The target is an HPr domain-containing protein, and the sequence used here may represent a single domain of it. The site under study comprises a strand near the N-terminus and a neighbouring helix rich in acidic residues. All structures and binding effects described here are computational estimates that only experiment could confirm.

Target sequence: MGSDESRYRCPLRIVNRLGLHARAAARFATAAGEYEAEVTVHFGGHSANGKSIMGLMMLAAGQGSDLELVIEGADAEQALESIQALVADGFGEAD

Starting binder, a nanobody (VHH): QVQLQESGGGLVQAGGSLRLSCAASGRTSSISAMGWFRQAPGKEREFVATISWSGGSTYYTDSVKGRFTISRDNAKNTVYLQMNSLKPDDTAVYYCAARIIEKGGPPEYLVGEYWGQGTQVTVSS

Backbone model:
Amino acid sequence: MGSDESRYRCPLRIVNRLGLHARAAARFATAAGEYEAEVTVHFGGHSANGKSIMGLMMLAAGQGSDLELVIEGADAEQALESIQALVADGFGEAD
Amino acid sequence: QVQLQESGGGLVQAGGSLRLSCAASGRTSSISAMGWFRQAPGKEREFVATISWSGGSTYYTDSVKGRFTISRDNAKNTVYLQMNSLKPDDTAVYYCAARIIEKGGPPEYLVGEYWGQGTQVTVSS
Repeated sequence: MGSDESRYRCPLRIVNRLGLHARAAARFATAAGEYEAEVTVHFGGHSANGKSIMGLMMLAAGQGSDLELVIEGADAEQALESIQALVADGFGEAD
Repeated sequence: QVQLQESGGGLVQAGGSLRLSCAASGRTSSISAMGWFRQAPGKEREFVATISWSGGSTYYTDSVKGRFTISRDNAKNTVYLQMNSLKPDDTAVYYCAARIIEKGGPPEYLVGEYWGQGTQVTVSS
């Protein structure tokens, strides 16, 4: 039996002052890593594996950056919900 | 396609409570989550809480955990924010937001969002 795998494309905005720096990238990658789905992040014509801390940092996405999240897999909707909330919360950073 | 209308804001003394409501209308069948954001004078808009529409999972920013409760009434397409033990730092315009998923689109689903106009909450010391 094949399974239905959903693919989602979601705009994200970086809201924390330091942007997608080391701690934020680590929190992003950890959240994405909880899921089997493939997670890809696009910014500025470049893309990164959302489960790779270094890949995410190399996007150089600062505060106010508009990213595009692409998630694909059987648990993609759950991954989307978790990642969206984390990013909207500024990765838990007070500023 | 989706319109959001907040209500329930007002002036309250520190330690008090308020309940905010946000009713969604229009193309509501695509809603996948609803939530609340707030913006204090001179500050950027910040996330407060979200609730998943089908599963009811919740997420709260740290500063409101234990004091605020988000809930939903799917039949009325309405989300609520029960705010207890209010502090002056909670003073802000509170915005309702809805996340939608386009489930009949091309080979992939598109995720979007809609915003309400906001409701003022003022907590006096």

Residues are numbered sequentially along each chain, without an antibody numbering scheme. In the starting model, the binder's CDR3 lies along the target strand (S6 to P11), while its framework residues F37, F47 and T61 and its CDR2 residue Y59 meet the target helix (E77 to D89). Every swap is made in the binder. Each variant is compared with its parent, the best design so far, beginning with the starting nanobody.

## Variant 1: Y59R and Y109F

With Y59R in CDR2 and Y109F in CDR3, the modelled interface deteriorates sharply. In the parent, Y59 rests on target A85 and D89 and hydrogen-bonds to D89. Binder Y109 lies against target S6 and Y8, and its backbone pairs with that of R7 and R9. The variant cannot be placed reliably, so neither swap can be singled out, and both are dropped.

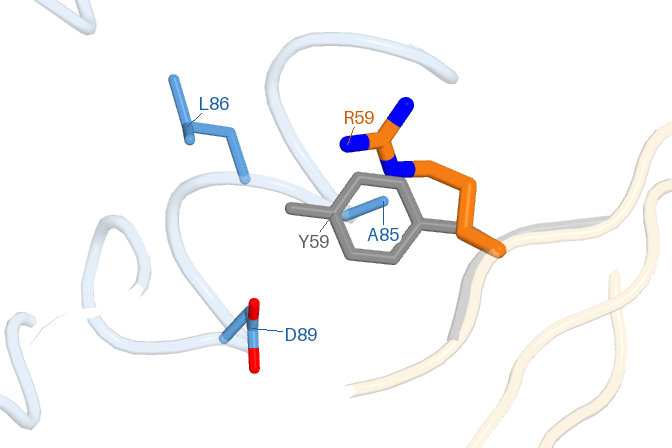
Y59R overlaid on the parent's pose near target A85, L86 and D89, with the old side chain in gray, the new one in orange and target residues in blue. Only one of the repeated predictions is pictured each time, with dashes for its possible hydrogen bonds; the discussion ignores those that don't recur across predictions.

## Variant 2: S52T and Y109R

Pairing S52T in CDR2 with Y109R causes a large deterioration of the modelled interface. Binder S52 only grazes target E81 in the parent, whereas Y109 is closely engaged with the strand. Arginine there may sacrifice aromatic packing and bring positive charge near target R7 and R9, but no dependable structure is available to check this. The parent is kept.

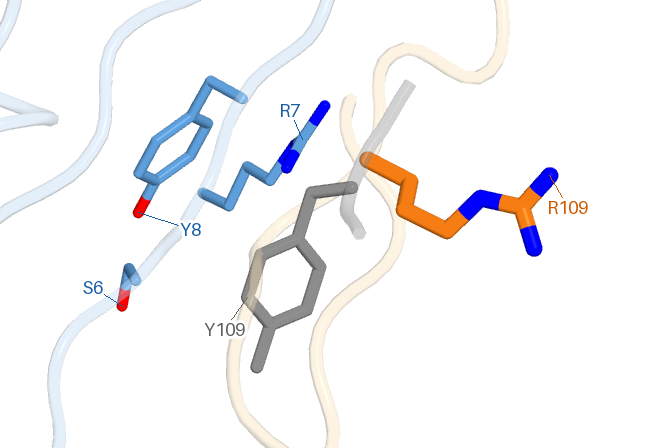
Y109R superimposed on the parent's pose beside target S6, R7 and Y8.

## Variant 3: P107N

The single CDR3 swap P107N improves the modelled interface greatly. P107 has no consistent contact with the target, but N107 forms a backbone-to-backbone hydrogen bond with target R7. Proline lacks an amide hydrogen and restricts the main chain, so replacing it plausibly lets CDR3 extend its pairing along the strand.

Elsewhere, binder R99 gains contact with target E81, and binder E108 stops packing against target R7 and R9 while keeping a salt bridge to R9. This variant becomes the parent.

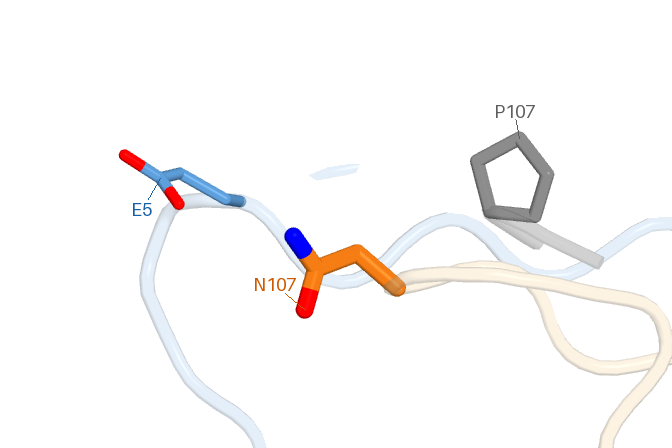
P107N shown with target E5.

## Variant 4: S32D and T50V

When S32D in CDR1 is combined with T50V in CDR2, the modelled interface deteriorates severely. Binder S32 skims target E77 and E81, and aspartate puts a negative charge close to these glutamates. Binder T50 brushes target A85, while V50 makes no lasting contact. The nanobody also shifts on the target. Charge repulsion is a likely cause, although the swaps are not separated, and neither is retained.

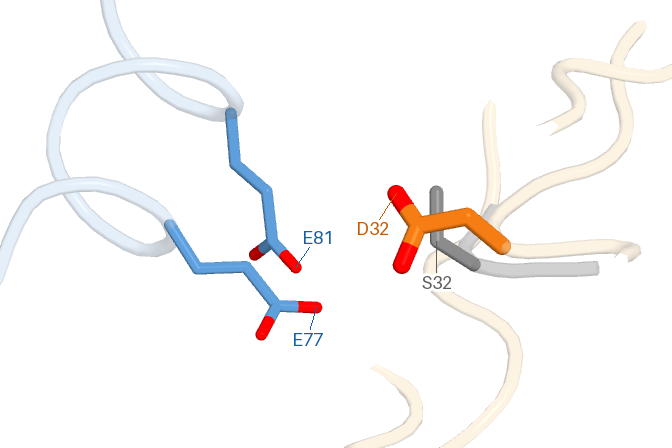
S32D beside target E77 and E81.

## Variant 5: I101L and E108L

The CDR3 swaps I101L and E108L together bring a steep deterioration in the modelled interface. In the parent, I101 sits against target Y8 and E77, and E108 pairs its charge with target R9. Leucine cannot make that salt bridge, but the variant's placement is too uncertain to show what either new side chain does. The parent stands.

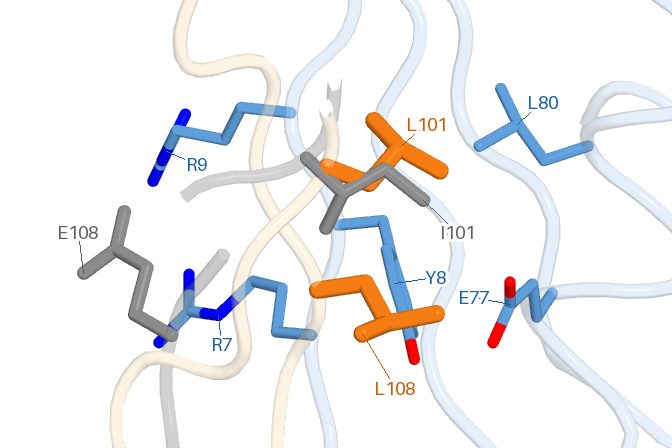
I101L and E108L laid onto the parent's pose, with target R7, Y8, R9, E77 and L80.

## Variant 6: E108R and Y109R

With E108R and Y109R side by side, the modelled interface deteriorates heavily. The binder gives up the acidic partner of target R9 and the ring that lies against target S6 and Y8. No trustworthy binding arrangement emerges, perhaps because the new arginines face a strand that is already positively charged. Both swaps are discarded.

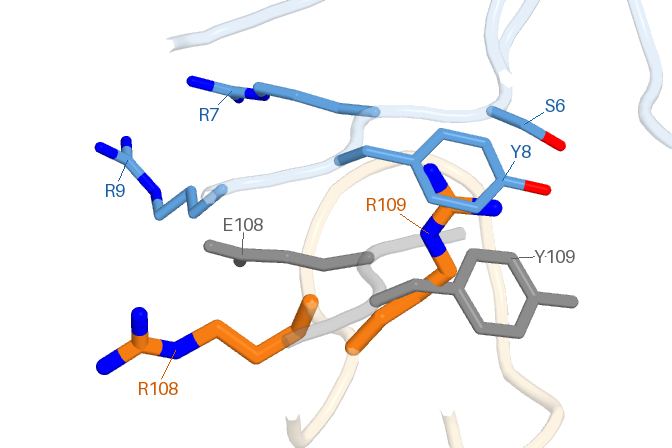
E108R and Y109R overlaid on the parent's pose along target S6, R7, Y8 and R9.

## Variant 7: Y59I and E108A

Introducing Y59I and E108A leads to a major deterioration of the modelled interface. Isoleucine cannot reproduce the tyrosine's hydrogen bond to target D89, and alanine cannot form a salt bridge with target R9. Polar contacts may therefore suffer at helix and strand together, though the variant's geometry is unresolved. The parent is unchanged.

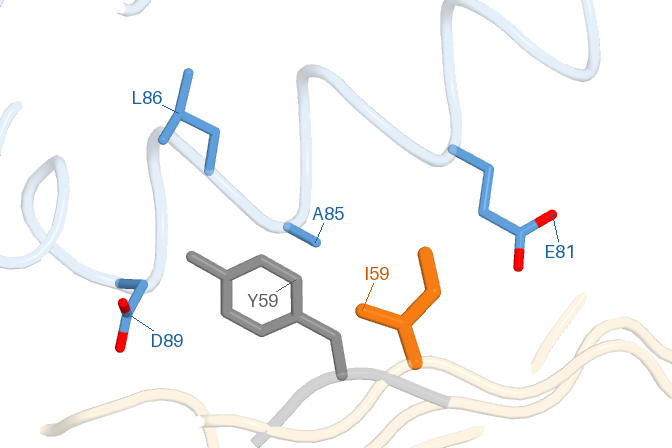
Y59I with target E81, A85, L86 and D89.

## Variant 8: Y59H and L110G

Y59H, together with L110G in CDR3, makes the modelled interface deteriorate greatly. H59 keeps the hydrogen bond to target D89 and the contact with A85, but no longer packs against D89. Binder L110 leans on target R9, which glycine scarcely reaches, and binder E108 gains contact with target R7. Reduced packing and a more flexible CDR3 backbone could each contribute. Neither swap is carried forward.

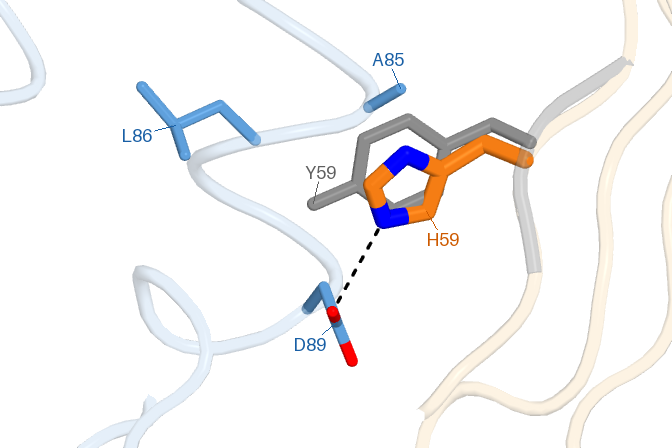
Y59H beside target A85, L86 and D89.

## Variant 9: T50L and Y109E

After the swaps T50L and Y109E, the modelled interface shows a severe deterioration. Binder T50 makes only glancing contact with target A85, and leucine adds bulk there. Glutamate at 109 removes the ring that meets target S6 and Y8. Its charge might seem suited to target R7 and R9, yet this combination gives no reliable complex, and the parent is retained.

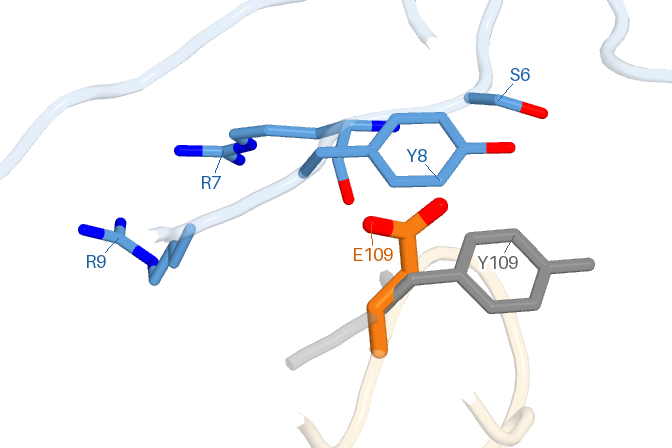
Y109E superimposed on the parent's pose near target S6, R7, Y8 and R9.

## Variant 10: E108L

With E108L alone, the modelled interface deteriorates. Leucine settles against target R7 and R9, but this packing apparently does not make up for losing the glutamate's charge and its salt bridge to R9. The setback is smaller than in variant 5, where I101L accompanies the same swap. E108 is kept.

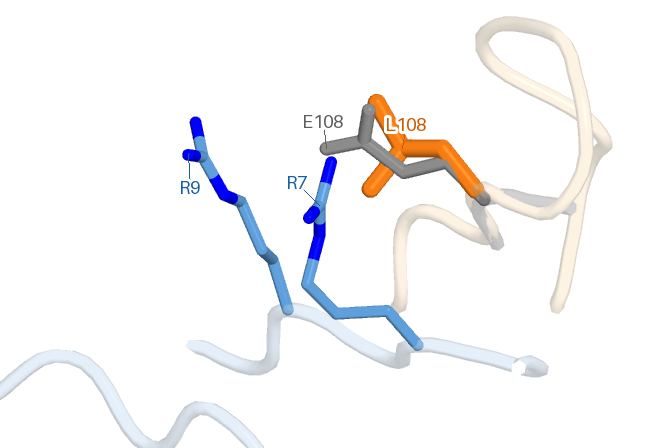
E108L next to target R7 and R9.

## Variant 11: L110N

L110N leaves the modelled interface essentially unchanged. Asparagine only brushes target R9, where leucine packs against it, and binder E108 loses its salt bridge to R9 while gaining contact with target R7. The leucine's packing thus appears dispensable, which suggests that its loss alone does not explain variant 8. The swap is not adopted here.

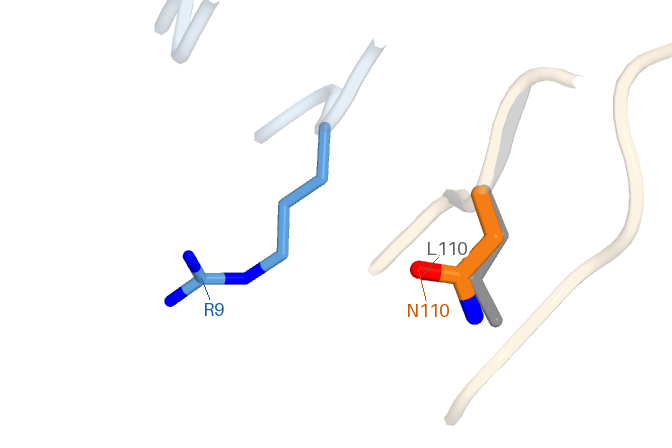
L110N next to target R9.

## Variant 12: R99F and Y109V

Combining the CDR3 swaps R99F and Y109V produces a large deterioration in the modelled interface. In the parent, R99 lies along target E81 and Q84 and hydrogen-bonds to Q84. Phenylalanine offers this acidic helix neither positive charge nor a side-chain donor, while valine at 109 has much less surface for target S6 and Y8. Either could matter, since the variant has no well-defined placement, and both are dropped.

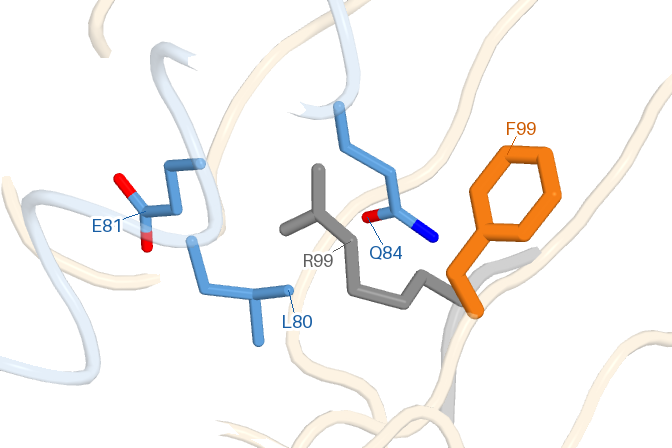
R99F laid onto the parent's pose beside target L80, E81 and Q84.

## Variant 13: N107Q and Y109R

With N107Q and Y109R, the modelled interface deteriorates sharply. Binder N107 bonds to target R7 through its backbone, which glutamine could in principle also do. Suspicion therefore leans toward arginine replacing the ring at 109, as in variants 2 and 6, but that swap is not isolated and the binding geometry is uncertain. The parent stays.

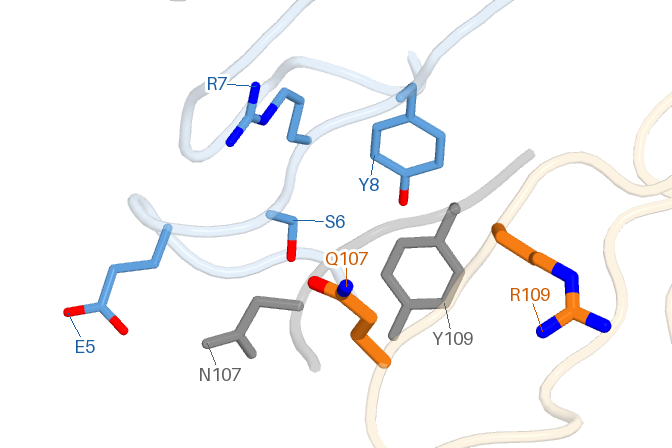
N107Q and Y109R overlaid on the parent's pose, with target E5, S6, R7 and Y8.

## Variant 14: Y109N and V111L

Y109N and V111L, both in CDR3, cause the modelled interface to deteriorate severely. In the parent, V111 nestles among target Y8, R9, C10 and L80 and makes a backbone hydrogen bond with R9. Leucine may fit this space less well, and asparagine at 109 lacks the aromatic surface of tyrosine. No convincing complex is obtained to distinguish these explanations, and the variant is set aside.

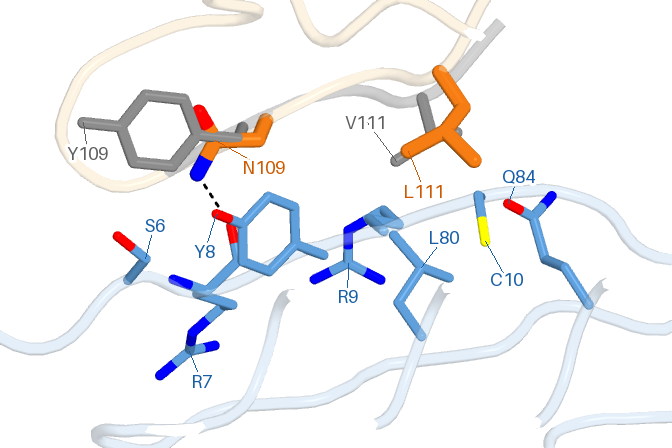
V111L and Y109N among target S6, R7, Y8, R9, C10, L80 and Q84.

## Variant 15: I101L and L110N

When I101L is paired with L110N, the modelled interface improves. Binder L101 keeps the contact with target Y8 but loses that with E77, and binder N110 only grazes target R9. These contacts do not explain the gain.

Because L110N alone is neutral, I101L appears to help in this setting. It does not help alongside E108L, so its benefit probably depends on the rest of CDR3. Both swaps pass into the new parent.

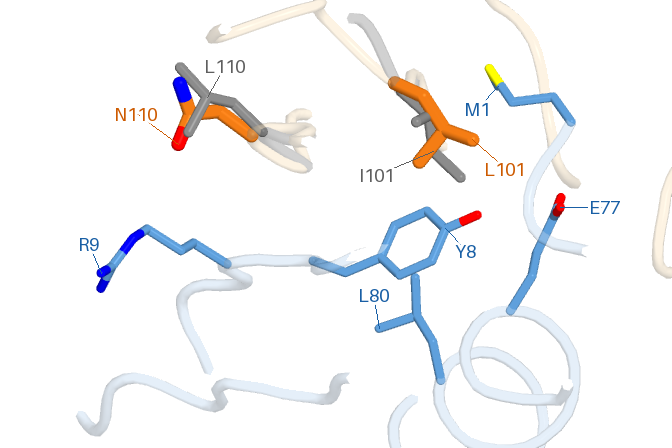
I101L and L110N with target M1, Y8, R9, E77 and L80.

## Variant 16: S32T

The CDR1 swap S32T makes the modelled interface deteriorate. Threonine, like serine, only skims target E77 and E81, so the contacts offer no explanation. No charge is added, which suggests that this position may be sensitive to shape as well. S32 is retained.

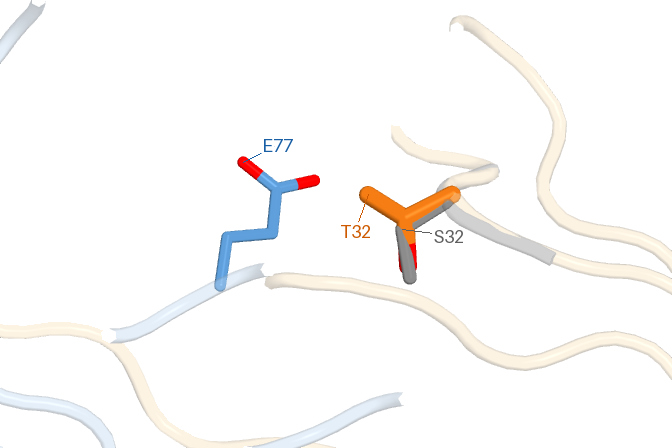
S32T beside target E77.

## The resulting design

The best design overall is variant 15, which carries I101L, P107N and L110N. Its modelled interface is greatly improved over the start and is predicted with confidence.

Final sequence: QVQLQESGGGLVQAGGSLRLSCAASGRTSSISAMGWFRQAPGKEREFVATISWSGGSTYYTDSVKGRFTISRDNAKNTVYLQMNSLKPDDTAVYYCAARILEKGGPNEYNVGEYWGQGTQVTVSS

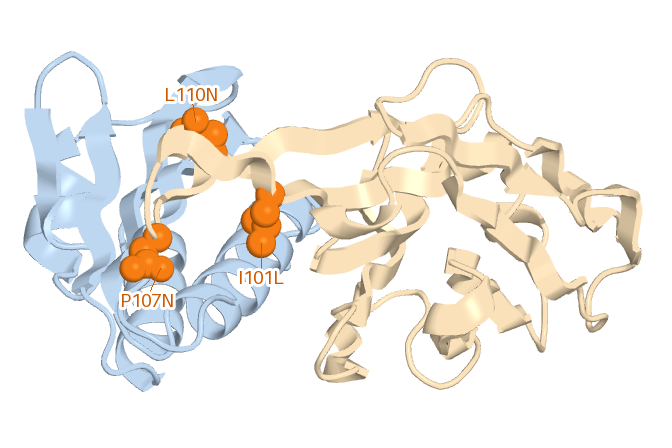
The whole final complex, with the target in pale blue, the binder in pale orange and the side chains that differ from the start as orange spheres.

## What the target wants from a binder

Along the target strand, the predictions favor backbone pairing with CDR3: binder N107 bonds to target R7, Y109 to R7 and R9, and V111 to R9. The largest gain comes from replacing proline at 107 with asparagine. Target Y8 is met by the binder's aromatic Y109 and aliphatic L101 and V111. Position 110 accepts leucine or asparagine. At 108, glutamate is preferred to leucine near the target's arginines, although its salt bridge is not among the final design's contacts.

Along the target helix, the favored design combines aromatic packing with polar partners. Binder F37 and F47 cover target A88, Y59 lies on target A85, L86 and D89, and binder Y59 and T61 hydrogen-bond to D89. The binder's positively charged R99 meets target E81 and Q84, and its small S52 rests on E81. The framework positions are untested.

The predictions favor keeping serine at 32 and avoiding like charges, whether acidic residues near target E77 and E81 or arginines near target R7 and R9. They also caution against glycine at 110 and against replacing binder Y59, R99, Y109 or V111. Apart from S32T, these warnings rest on paired swaps, so the cost of each individual change remains an inference.